# Designing a minibinder against a cupin domain protein

Target, a cupin domain-containing protein from Actinomycetota: MRPPRRLCQSQPFEPRSRGPLKGVPDFSYPQPCFPALNGDFGHTQPVTPTGENPISNDDTLRPLGEAGSGERRPWGEFVILDDGPAAKVKRITVDPGQRLSYQSHDKRSEHWIVVQGKAIVTLNDVDHSVGAGGTIEIPVHTKHRVRNDGTTPVVFIEVQTGTYFGEDDIVRYEDDYGRAGS

Starting binder, 72 residues: QLSDFAVLASLIALRFLGYPLDEAIKIYAKNNGMSEEDVRKSFDKVMAKLFGKGQSDENFERLFKRIKKARQ

Co-folded model of the target and the binder:
Amino acid sequence: MRPPRRLCQSQPFEPRSRGPLKGVPDFSYPQPCFPALNGDFGHTQPVTPTGENPISNDDTLRPLGEAGSGERRPWGEFVILDDGPAAKVKRITVDPGQRLSYQSHDKRSEHWIVVQGKAIVTLNDVDHSVGAGGTIEIPVHTKHRVRNDGTTPVVFIEVQTGTYFGEDDIVRYEDDYGRAGS
Amino acid sequence: QLSDFAVLASLIALRFLGYPLDEAIKIYAKNNGMSEEDVRKSFDKVMAKLFGKGQSDENFERLFKRIKKARQ
């Protein structure tokens, strides 16, 4: 399949952000990105974190897996936040105007939490708009892609679950950077 | 059936909005017509799957600190 050179129009496409599952619409939570962003880390922080639990002094706590490993890509970057036996957690940043490959995985599902920006997520050729605070699930074998149509970075947390999290478990259907079919 | 990972994802998102974990659980429960106890059970189950039994709140906050730090 040849990669499309022209952008798909998503005219009259206005999917709501997915709230929690089970048919309860939840659009009452504001996105954390507000127009009053002055300075990079000048997010308003009116809420002081509470309930700081002690750092573990219990042998039953599993150490977090290796973290801090990451790679720069033409579309942005990812950082591995935790790589454990039951899940792998990444932070993914998509630069303005960029998109990832259209891909699927045979051995894992993914759960995404958008924490900055508005992601346009394509699942089996259907686009979904997911703003900050929104989540989306990507079942195993589902074709998926994220793009950032905005002017600021999109950042999301990806939790991978399944039987295998190797980087070689990928089928690329379309790739702006020539990796499809490789 | 409601995905346990969808519960975790939503609690992370609420935590990013500034809600402490206990408040995030209350908000999720209210918005989904669930008891707080059922949300807690689902959260504990997914955290046990990821990090082993026990210490769900500590493990959640350790993971959240890494997520928050990596954004910087």
């Amino acid at each position: 399949m040849r990669p499309p050179r022209r952008l798909c129009q998503s005219q009259p496409f206005e999917p709501r952000s997915r709230g929690p599952l089970k048919g309860v619409p939840d659009f009452s939570y504001p996105q954390p990105c507000f127009p009053a962003l002055n300075g990079d880390f000048g997010h308003t922080q009116p809420v002081t974190p509470t309930g700081e639990n002690p750092i573990s002094n219990d042998d039953t706590l599993r150490p977090l897996g290796e973290a801090g490993s990451g790679e720069r890509r033409p579309w942005g970057e990812f950082v591995i936040l935790d790589d454990g036996p039951a899940a792998k957690v990444k932070r993914i940043t998509v630069d303005p105007g960029q998109r990832l490959s259209y891909q699927s995985h045979d051995k894992r599902s993914e759960h995404w939490i958008v924490v900055q920006g508005k992601a346009i997520v394509t699942l089996n050729d259907v686009d979904h708009s997911v703003g900050a605070g929104g989540t989306i699930e990507i079942p195993v074998h589902t074709k998926h892609r994220v793009r950032n149509d905005g002017t600021t970075p999109v950042v999301f947390i990806e939790v991978q679950t399944g039987t295998y999290f190797g980087e070689d478990d990928i089928v690329r259907y379309e790739d702006d950077y020539g990796r499809a079919g490789s | 059936q409601l995905s346990d990972f969808a519960v975790l994802a939503s609690l992370i998102a609420l935590r990013f909005l500034g809600y402490p974990l206990d408040e995030a659980i209350k908000i999720y429960a209210k918005n989904n017509g669930m008891s707080e106890e059922d949300v807690r059970k689902s959260f504990d189950k997914v955290m046990a799957k990821l990090f082993g039994k026990g210490q769900s709140d500590e493990n959640f906050e350790r993971l959240f600190k890494r997520i928050k730090k990596a954004r910087q």

The site combines exposed strands with neighboring loops. In binder helix 1, Phe5 rests on target His111 and Val159, Ala9 on Ile113 and Thr135, and Phe16 on Val115. In helix 4, Ile67 covers target Leu81 and Ile157, Arg66 forms a salt bridge with Asp82, and Ala70 meets Arg91. Every structure and outcome here is a model's prediction, and none has been measured. Each variant is compared with the parent sequence, the best design so far.

1. L17E leaves the binder about as likely to bind, by the model. Leu17, in helix 1, lies against target Pro32, and the swap replaces that nonpolar side chain with a charged one. The variant cannot be placed reliably, so what the glutamate does is unknown. The parent stays.

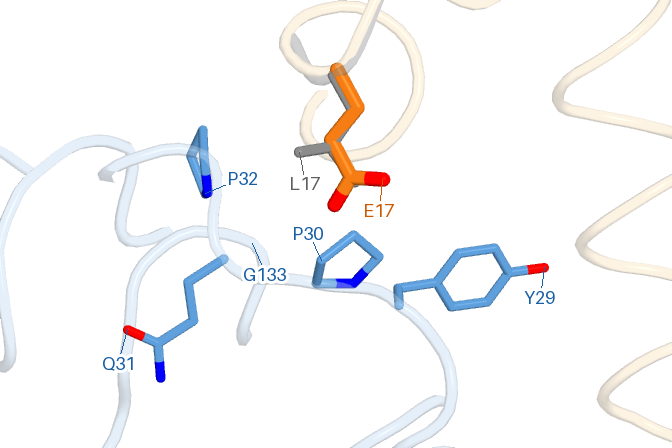
L17E near target Gln31 and Pro32, overlaid on the parent's pose, with the old side chain gray, the new one orange and target residues blue. These views use one predicted model apiece and draw its polar contacts as dashes; the description keeps to bonds found in a majority of the models.

2. S10Q + E61H + R62Y makes predicted binding less likely. Binder Ser10 (helix 1) and Glu61 (helix 4) have no stable target partners, and Arg62 only grazes target Leu61. With no dependable pose for the variant, the contacts leave the loss unexplained.

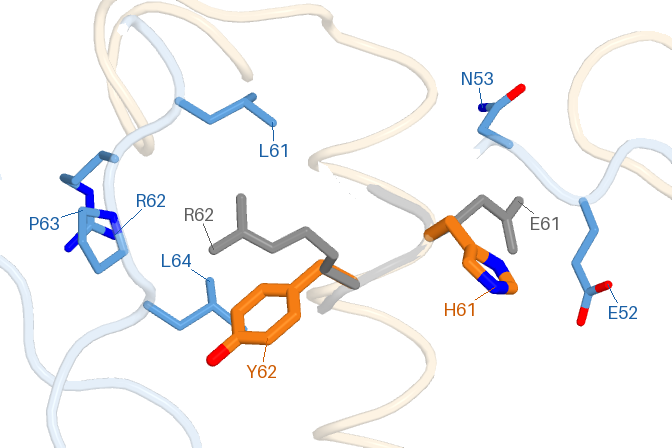
R62Y and E61H near target Leu61, Arg62 and Leu64, overlaid on the parent's pose.

3. With G18W + E61N + R62F, the model again finds binding less likely, and the pose is uncertain. Binder Gly18 sits in a loop, brushing target Val47, and tryptophan may be too bulky there. This variant and the last also both put a ring at binder position 62, but neither tests it alone.

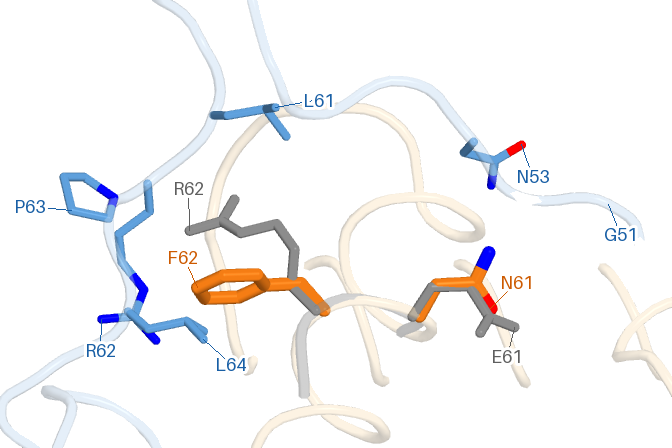
R62F and E61N near target Asn53, Leu61 and Leu64, overlaid on the parent's pose.

4. F5W + A13M + K49R is far more likely to bind, by the model, and becomes the parent. Trp5 keeps phenylalanine's packing on target His111 and Val159, adds Ile113, and hydrogen-bonds to His111, which phenylalanine's ring cannot do. Where Ala13 only skimmed target Gly133, Met13 covers Phe27, Val115, Ala132 and Gly133. Position 49, in helix 3, stays peripheral. As the binder shifts, its Leu8 reaches target Ile113, while Ala9 leaves Thr135 and Phe16 leaves Val115. Fuller coverage by helix 1 plausibly explains the gain, though no swap is isolated.

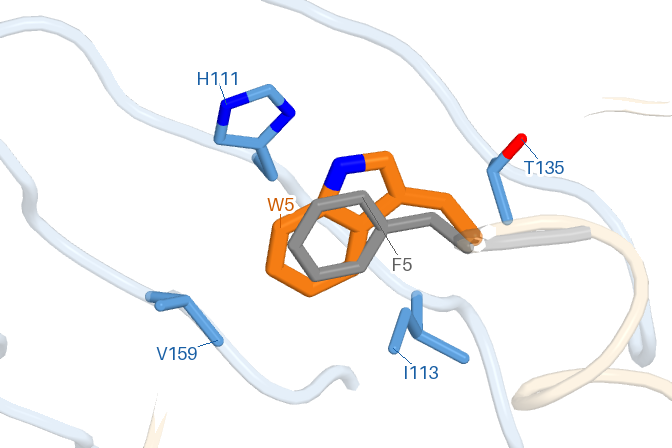
F5W beside target His111, Ile113 and Val159, with the old binder overlaid on the new pose.

5. For S3P + L63M, modelled binding is far less likely. Binder Ser3, in the opening loop, has no steady partner in this parent, and Leu63 in helix 4 lightly touches target Leu64 and Leu81. Proline may constrain the start of helix 1, or methionine may fit poorly, but no reliable pose emerges to show which.

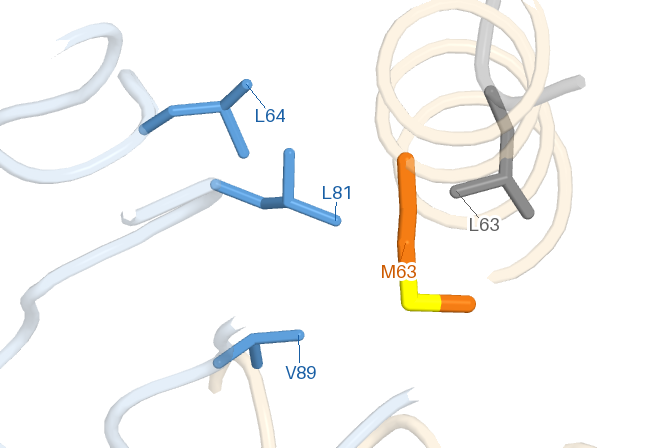
L63M near target Leu64, Leu81 and Val89.

6. L17A + L50E + F51L is also far less likely to bind in the model, which cannot settle on a pose. Binder Leu17 only grazes target Phe27, but in helix 3, Leu50 packs on target Val159 and Phe51 on Leu64 and Asp82. Putting a charge against valine and removing the adjacent ring could both be costly.

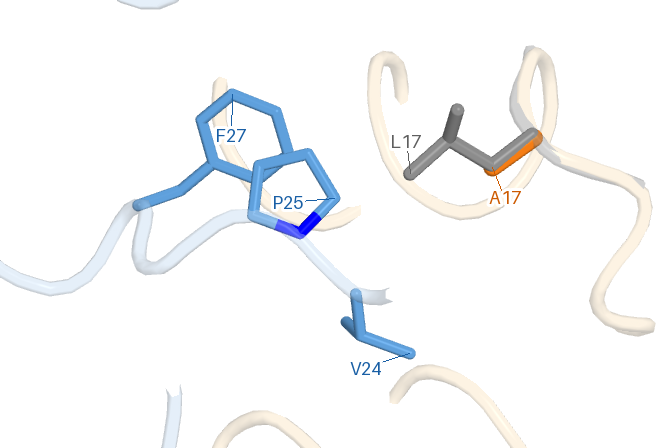
L17A near target Val24, Pro25 and Phe27, overlaid on the parent's pose.

7. F51I alone sharply lowers the predicted chance of binding. Isoleucine still touches target Leu64 but loses Asp82. The binder shifts, and a new backbone hydrogen bond from its Ala70 to target Arg91 does not compensate. Being hydrophobic is apparently not enough at position 51, where a broad ring spans both partners.

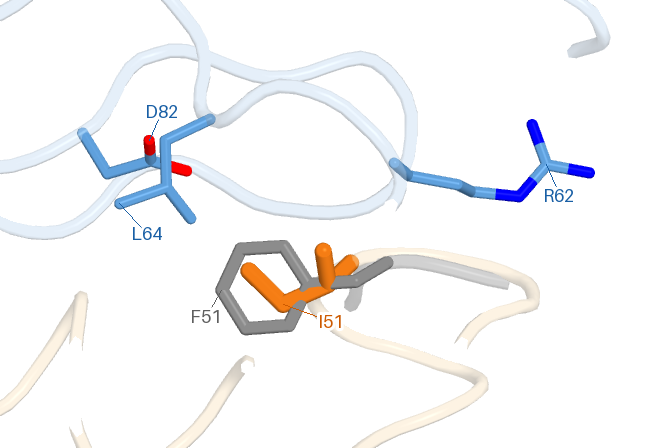
F51I beside target Leu64 and Asp82, with the old binder overlaid on the new pose.

8. The model rates E58K + R66K + A70S far more likely to bind, making it the parent. All three swaps lie in helix 4. Glu58 had no stable partner, whereas Lys58 forms a salt bridge with target Asp58 and packs on Leu61. Lys66 keeps arginine's contacts with target Leu64, Leu81 and Arg91, but loses Ala67 and the hydrogen bonds to the Leu64 and Gly65 backbone. Ser70 touches Arg91 more lightly than alanine did. In the shifted pose, binder Phe16 regains target Val115 and binder Arg62 packs on Leu61. The new charge pair is an attractive explanation, though not a proven one.

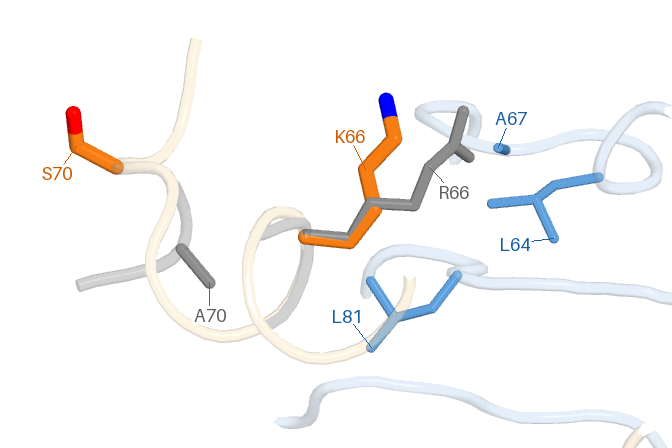
R66K and A70S, with target Leu64, Ala67 and Leu81 and the old binder overlaid on the new pose.

9. Q1E + W5F + K66R is less likely to bind, by the model. Binder position 1 has no steady contact either way. Phe5 still packs on target His111 and Val159 but lacks the hydrogen bond. Arg66 adds contacts with target Ala67 and the Leu81 backbone, so the loss points, tentatively, to removing tryptophan.

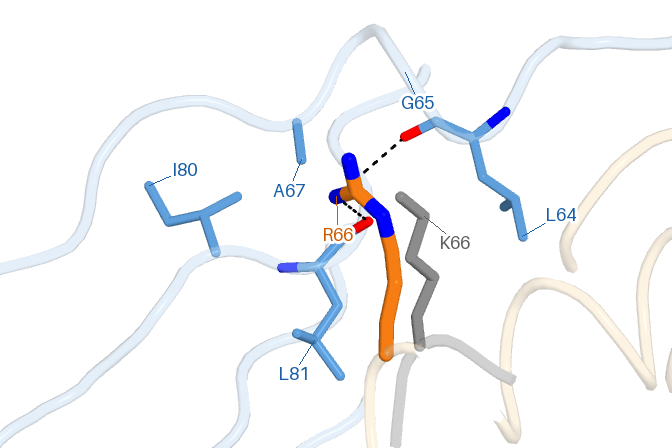
K66R beside target Leu64, Ala67 and Leu81.

10. Under L17A + K58E, predicted binding becomes far less likely. Ala17 packs on target Pro35, which leucine only brushed. Glu58 loses both Leu61 and the salt bridge to target Asp58, and binder Arg62 loses its hydrogen bond to the backbone of target Arg62. This supports a positive charge at binder position 58, although L17A may share the blame.

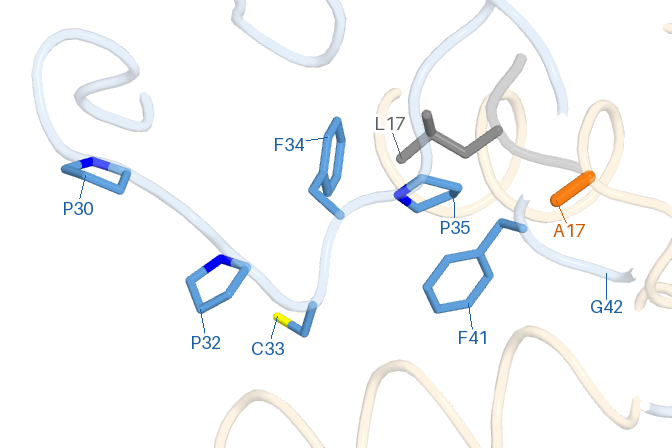
L17A near target Cys33, Phe34 and Pro35.

11. N32E by itself leaves the binder far less likely to bind, according to the model. In helix 2, Asn32 grazes target Ser28, and after a shift in pose Glu32 grazes Pro25. Such faint contacts do not explain so large a drop.

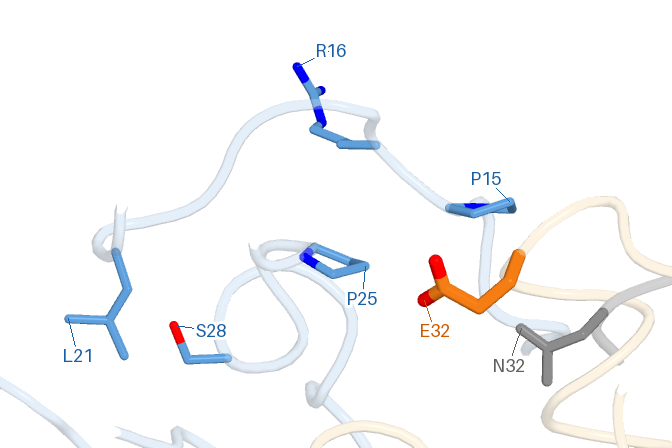
N32E near target Pro25 and Ser28.

12. S10A + P20G + N59F greatly reduces the modelled likelihood of binding and yields no trustworthy pose. Binder Ser10 and Pro20 lack stable partners, while Asn59 in helix 4 just reaches target Leu61. Glycine may loosen the loop that Pro20 stiffens, but the cause is unresolved.

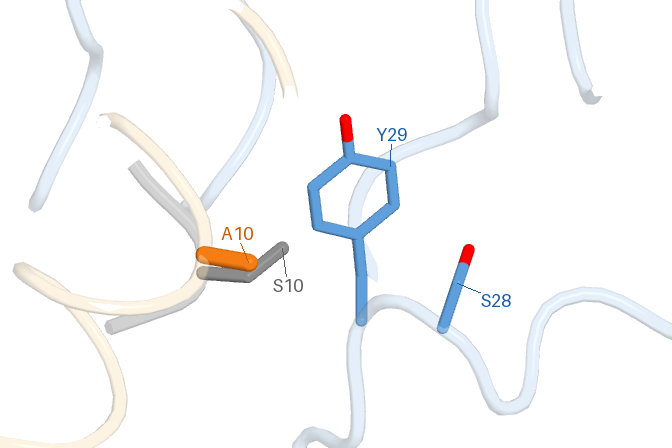
S10A near target Ser28 and Tyr29, overlaid on the parent's pose.

13. R71M is more likely to bind, by the model, and is carried forward. Arg71, at the end of helix 4, had no steady contact. Met71 packs on target Val115 and Val155, a patch that should suit a flexible nonpolar chain better than a charged one. As the pose adjusts, binder Lys66 gains target Ala67 and a hydrogen bond to the Leu81 backbone, binder Ile67 gains Leu81, and binder Arg62 leaves Leu61.

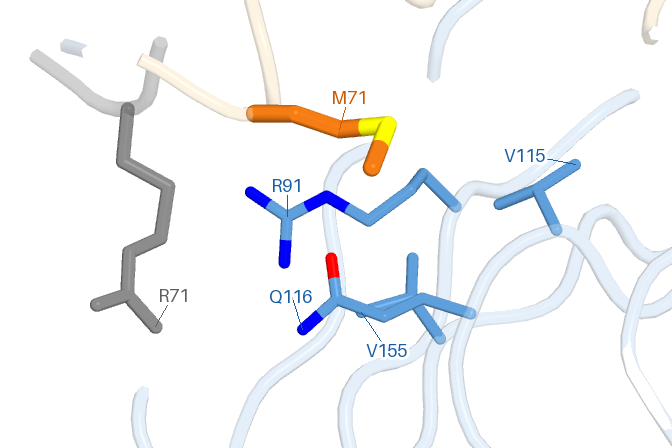
R71M beside target Val115 and Val155, with the old binder overlaid on the new pose.

14. W5Y + R62K comes out far less likely to bind in the prediction. Tyr5 packs on target His111 and Val159 but, despite its hydroxyl, misses the hydrogen bond. Lys62 loses arginine's hold on target Leu64 and the Arg62 backbone. Binder Met13, Phe16 and Gln55 also lose contacts. Both swaps look conservative, but hydrogen bonds depend on reach and geometry, and either could be responsible.

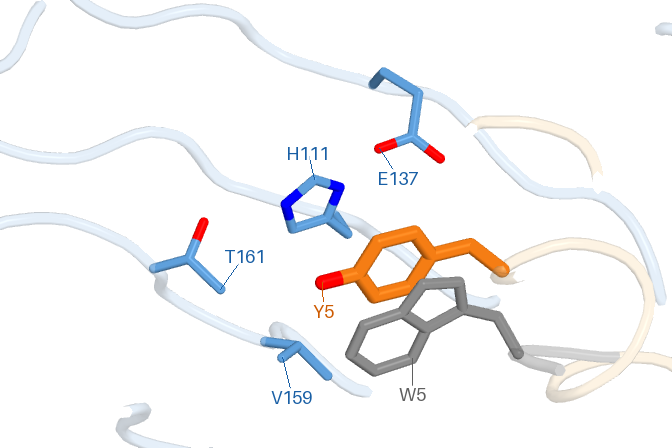
W5Y beside target His111, Glu137 and Val159.

15. The model judges D57F + K66D far less likely to bind. Position 57 in helix 4 has no stable partner before or after. Asp66 forms a salt bridge with target Arg62 but gives up lysine's packing on Leu64, Ala67 and Leu81 and its bonds to the Gly65 and Leu81 backbone. The shift brings binder Arg62 close to the like-charged target Arg62. Binder Met71 gains target Phe41, but Phe16, Phe51 and Gln55 lose contacts. One salt bridge seems a poor trade for a long, well-seated side chain.

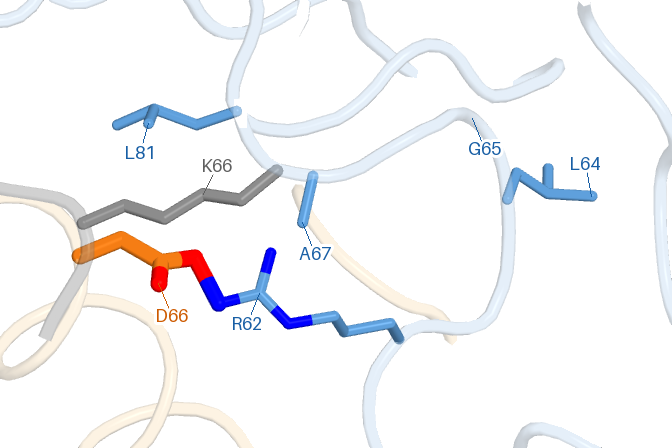
K66D among target Arg62, Leu64, Gly65 and Leu81.

16. L17E + L50I raises the predicted likelihood of binding and becomes the parent. Leu17 only brushed target Gln31, and Glu17 has no steady partner. Ile50 packs on target Val159 as leucine did, in a shifted pose. L17E was neutral in an earlier parent, which hints at a better fit for isoleucine, but the contacts do not settle it.

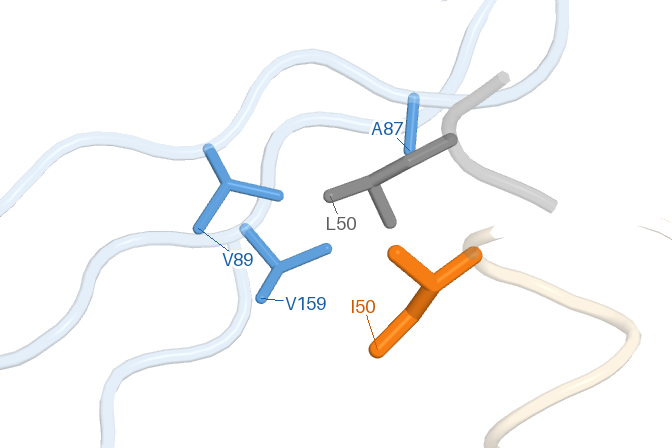
L50I beside target Ala87, Val89 and Val159.

The best design overall is variant 16, which carries F5W + A13M + L17E + K49R + L50I + E58K + R66K + A70S + R71M. It has a confidently predicted interface and, by the model, is far more likely to bind than the starting binder.

Final binder: QLSDWAVLASLIMLRFEGYPLDEAIKIYAKNNGMSEEDVRKSFDKVMARIFGKGQSDKNFERLFKKIKKSMQ

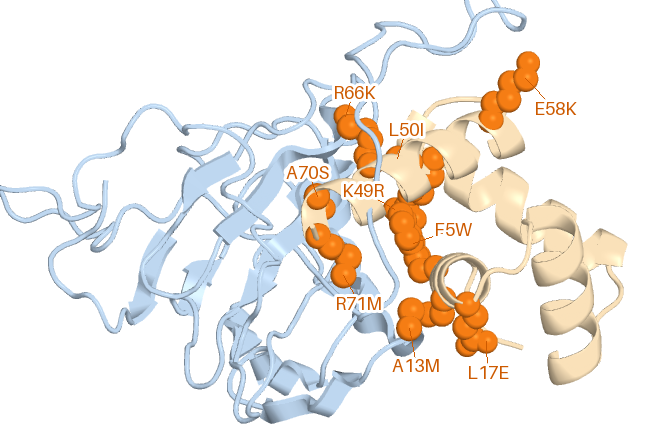
The final complex, with the target pale blue, the binder pale orange and side chains that differ from the start as orange spheres.

The predictions favor broad nonpolar cover of the target's strands. Binder Trp5 packs on target His111, Glu137 and Val159 and hydrogen-bonds to His111. Leu8 and Ala9 cover target Ile113, Ile50 meets Val159, and Leu63 and Ile67 cover Leu81. Met13, Phe16 and Met71 gather around target Val115. Single swaps give the clearest support to methionine at 71 and to phenylalanine at 51, against target Leu64 and Asp82.

Along the target's loops, the model favors long, positive side chains. Binder Lys58 and Arg62 lie on target Leu61, although the Lys58 salt bridge is absent from the final pose. Lys66 packs on target Leu64, Ala67 and Leu81, and both it and Arg62 hydrogen-bond to the target backbone. Nearby, a small polar Ser70 bonds to target Arg91.

The predictions argue against isoleucine at binder position 51 and glutamate at 32. Less certainly, since these swaps came with others, they disfavor smaller rings at 5, replacing Arg62, and acidic residues at 50, 58 or 66.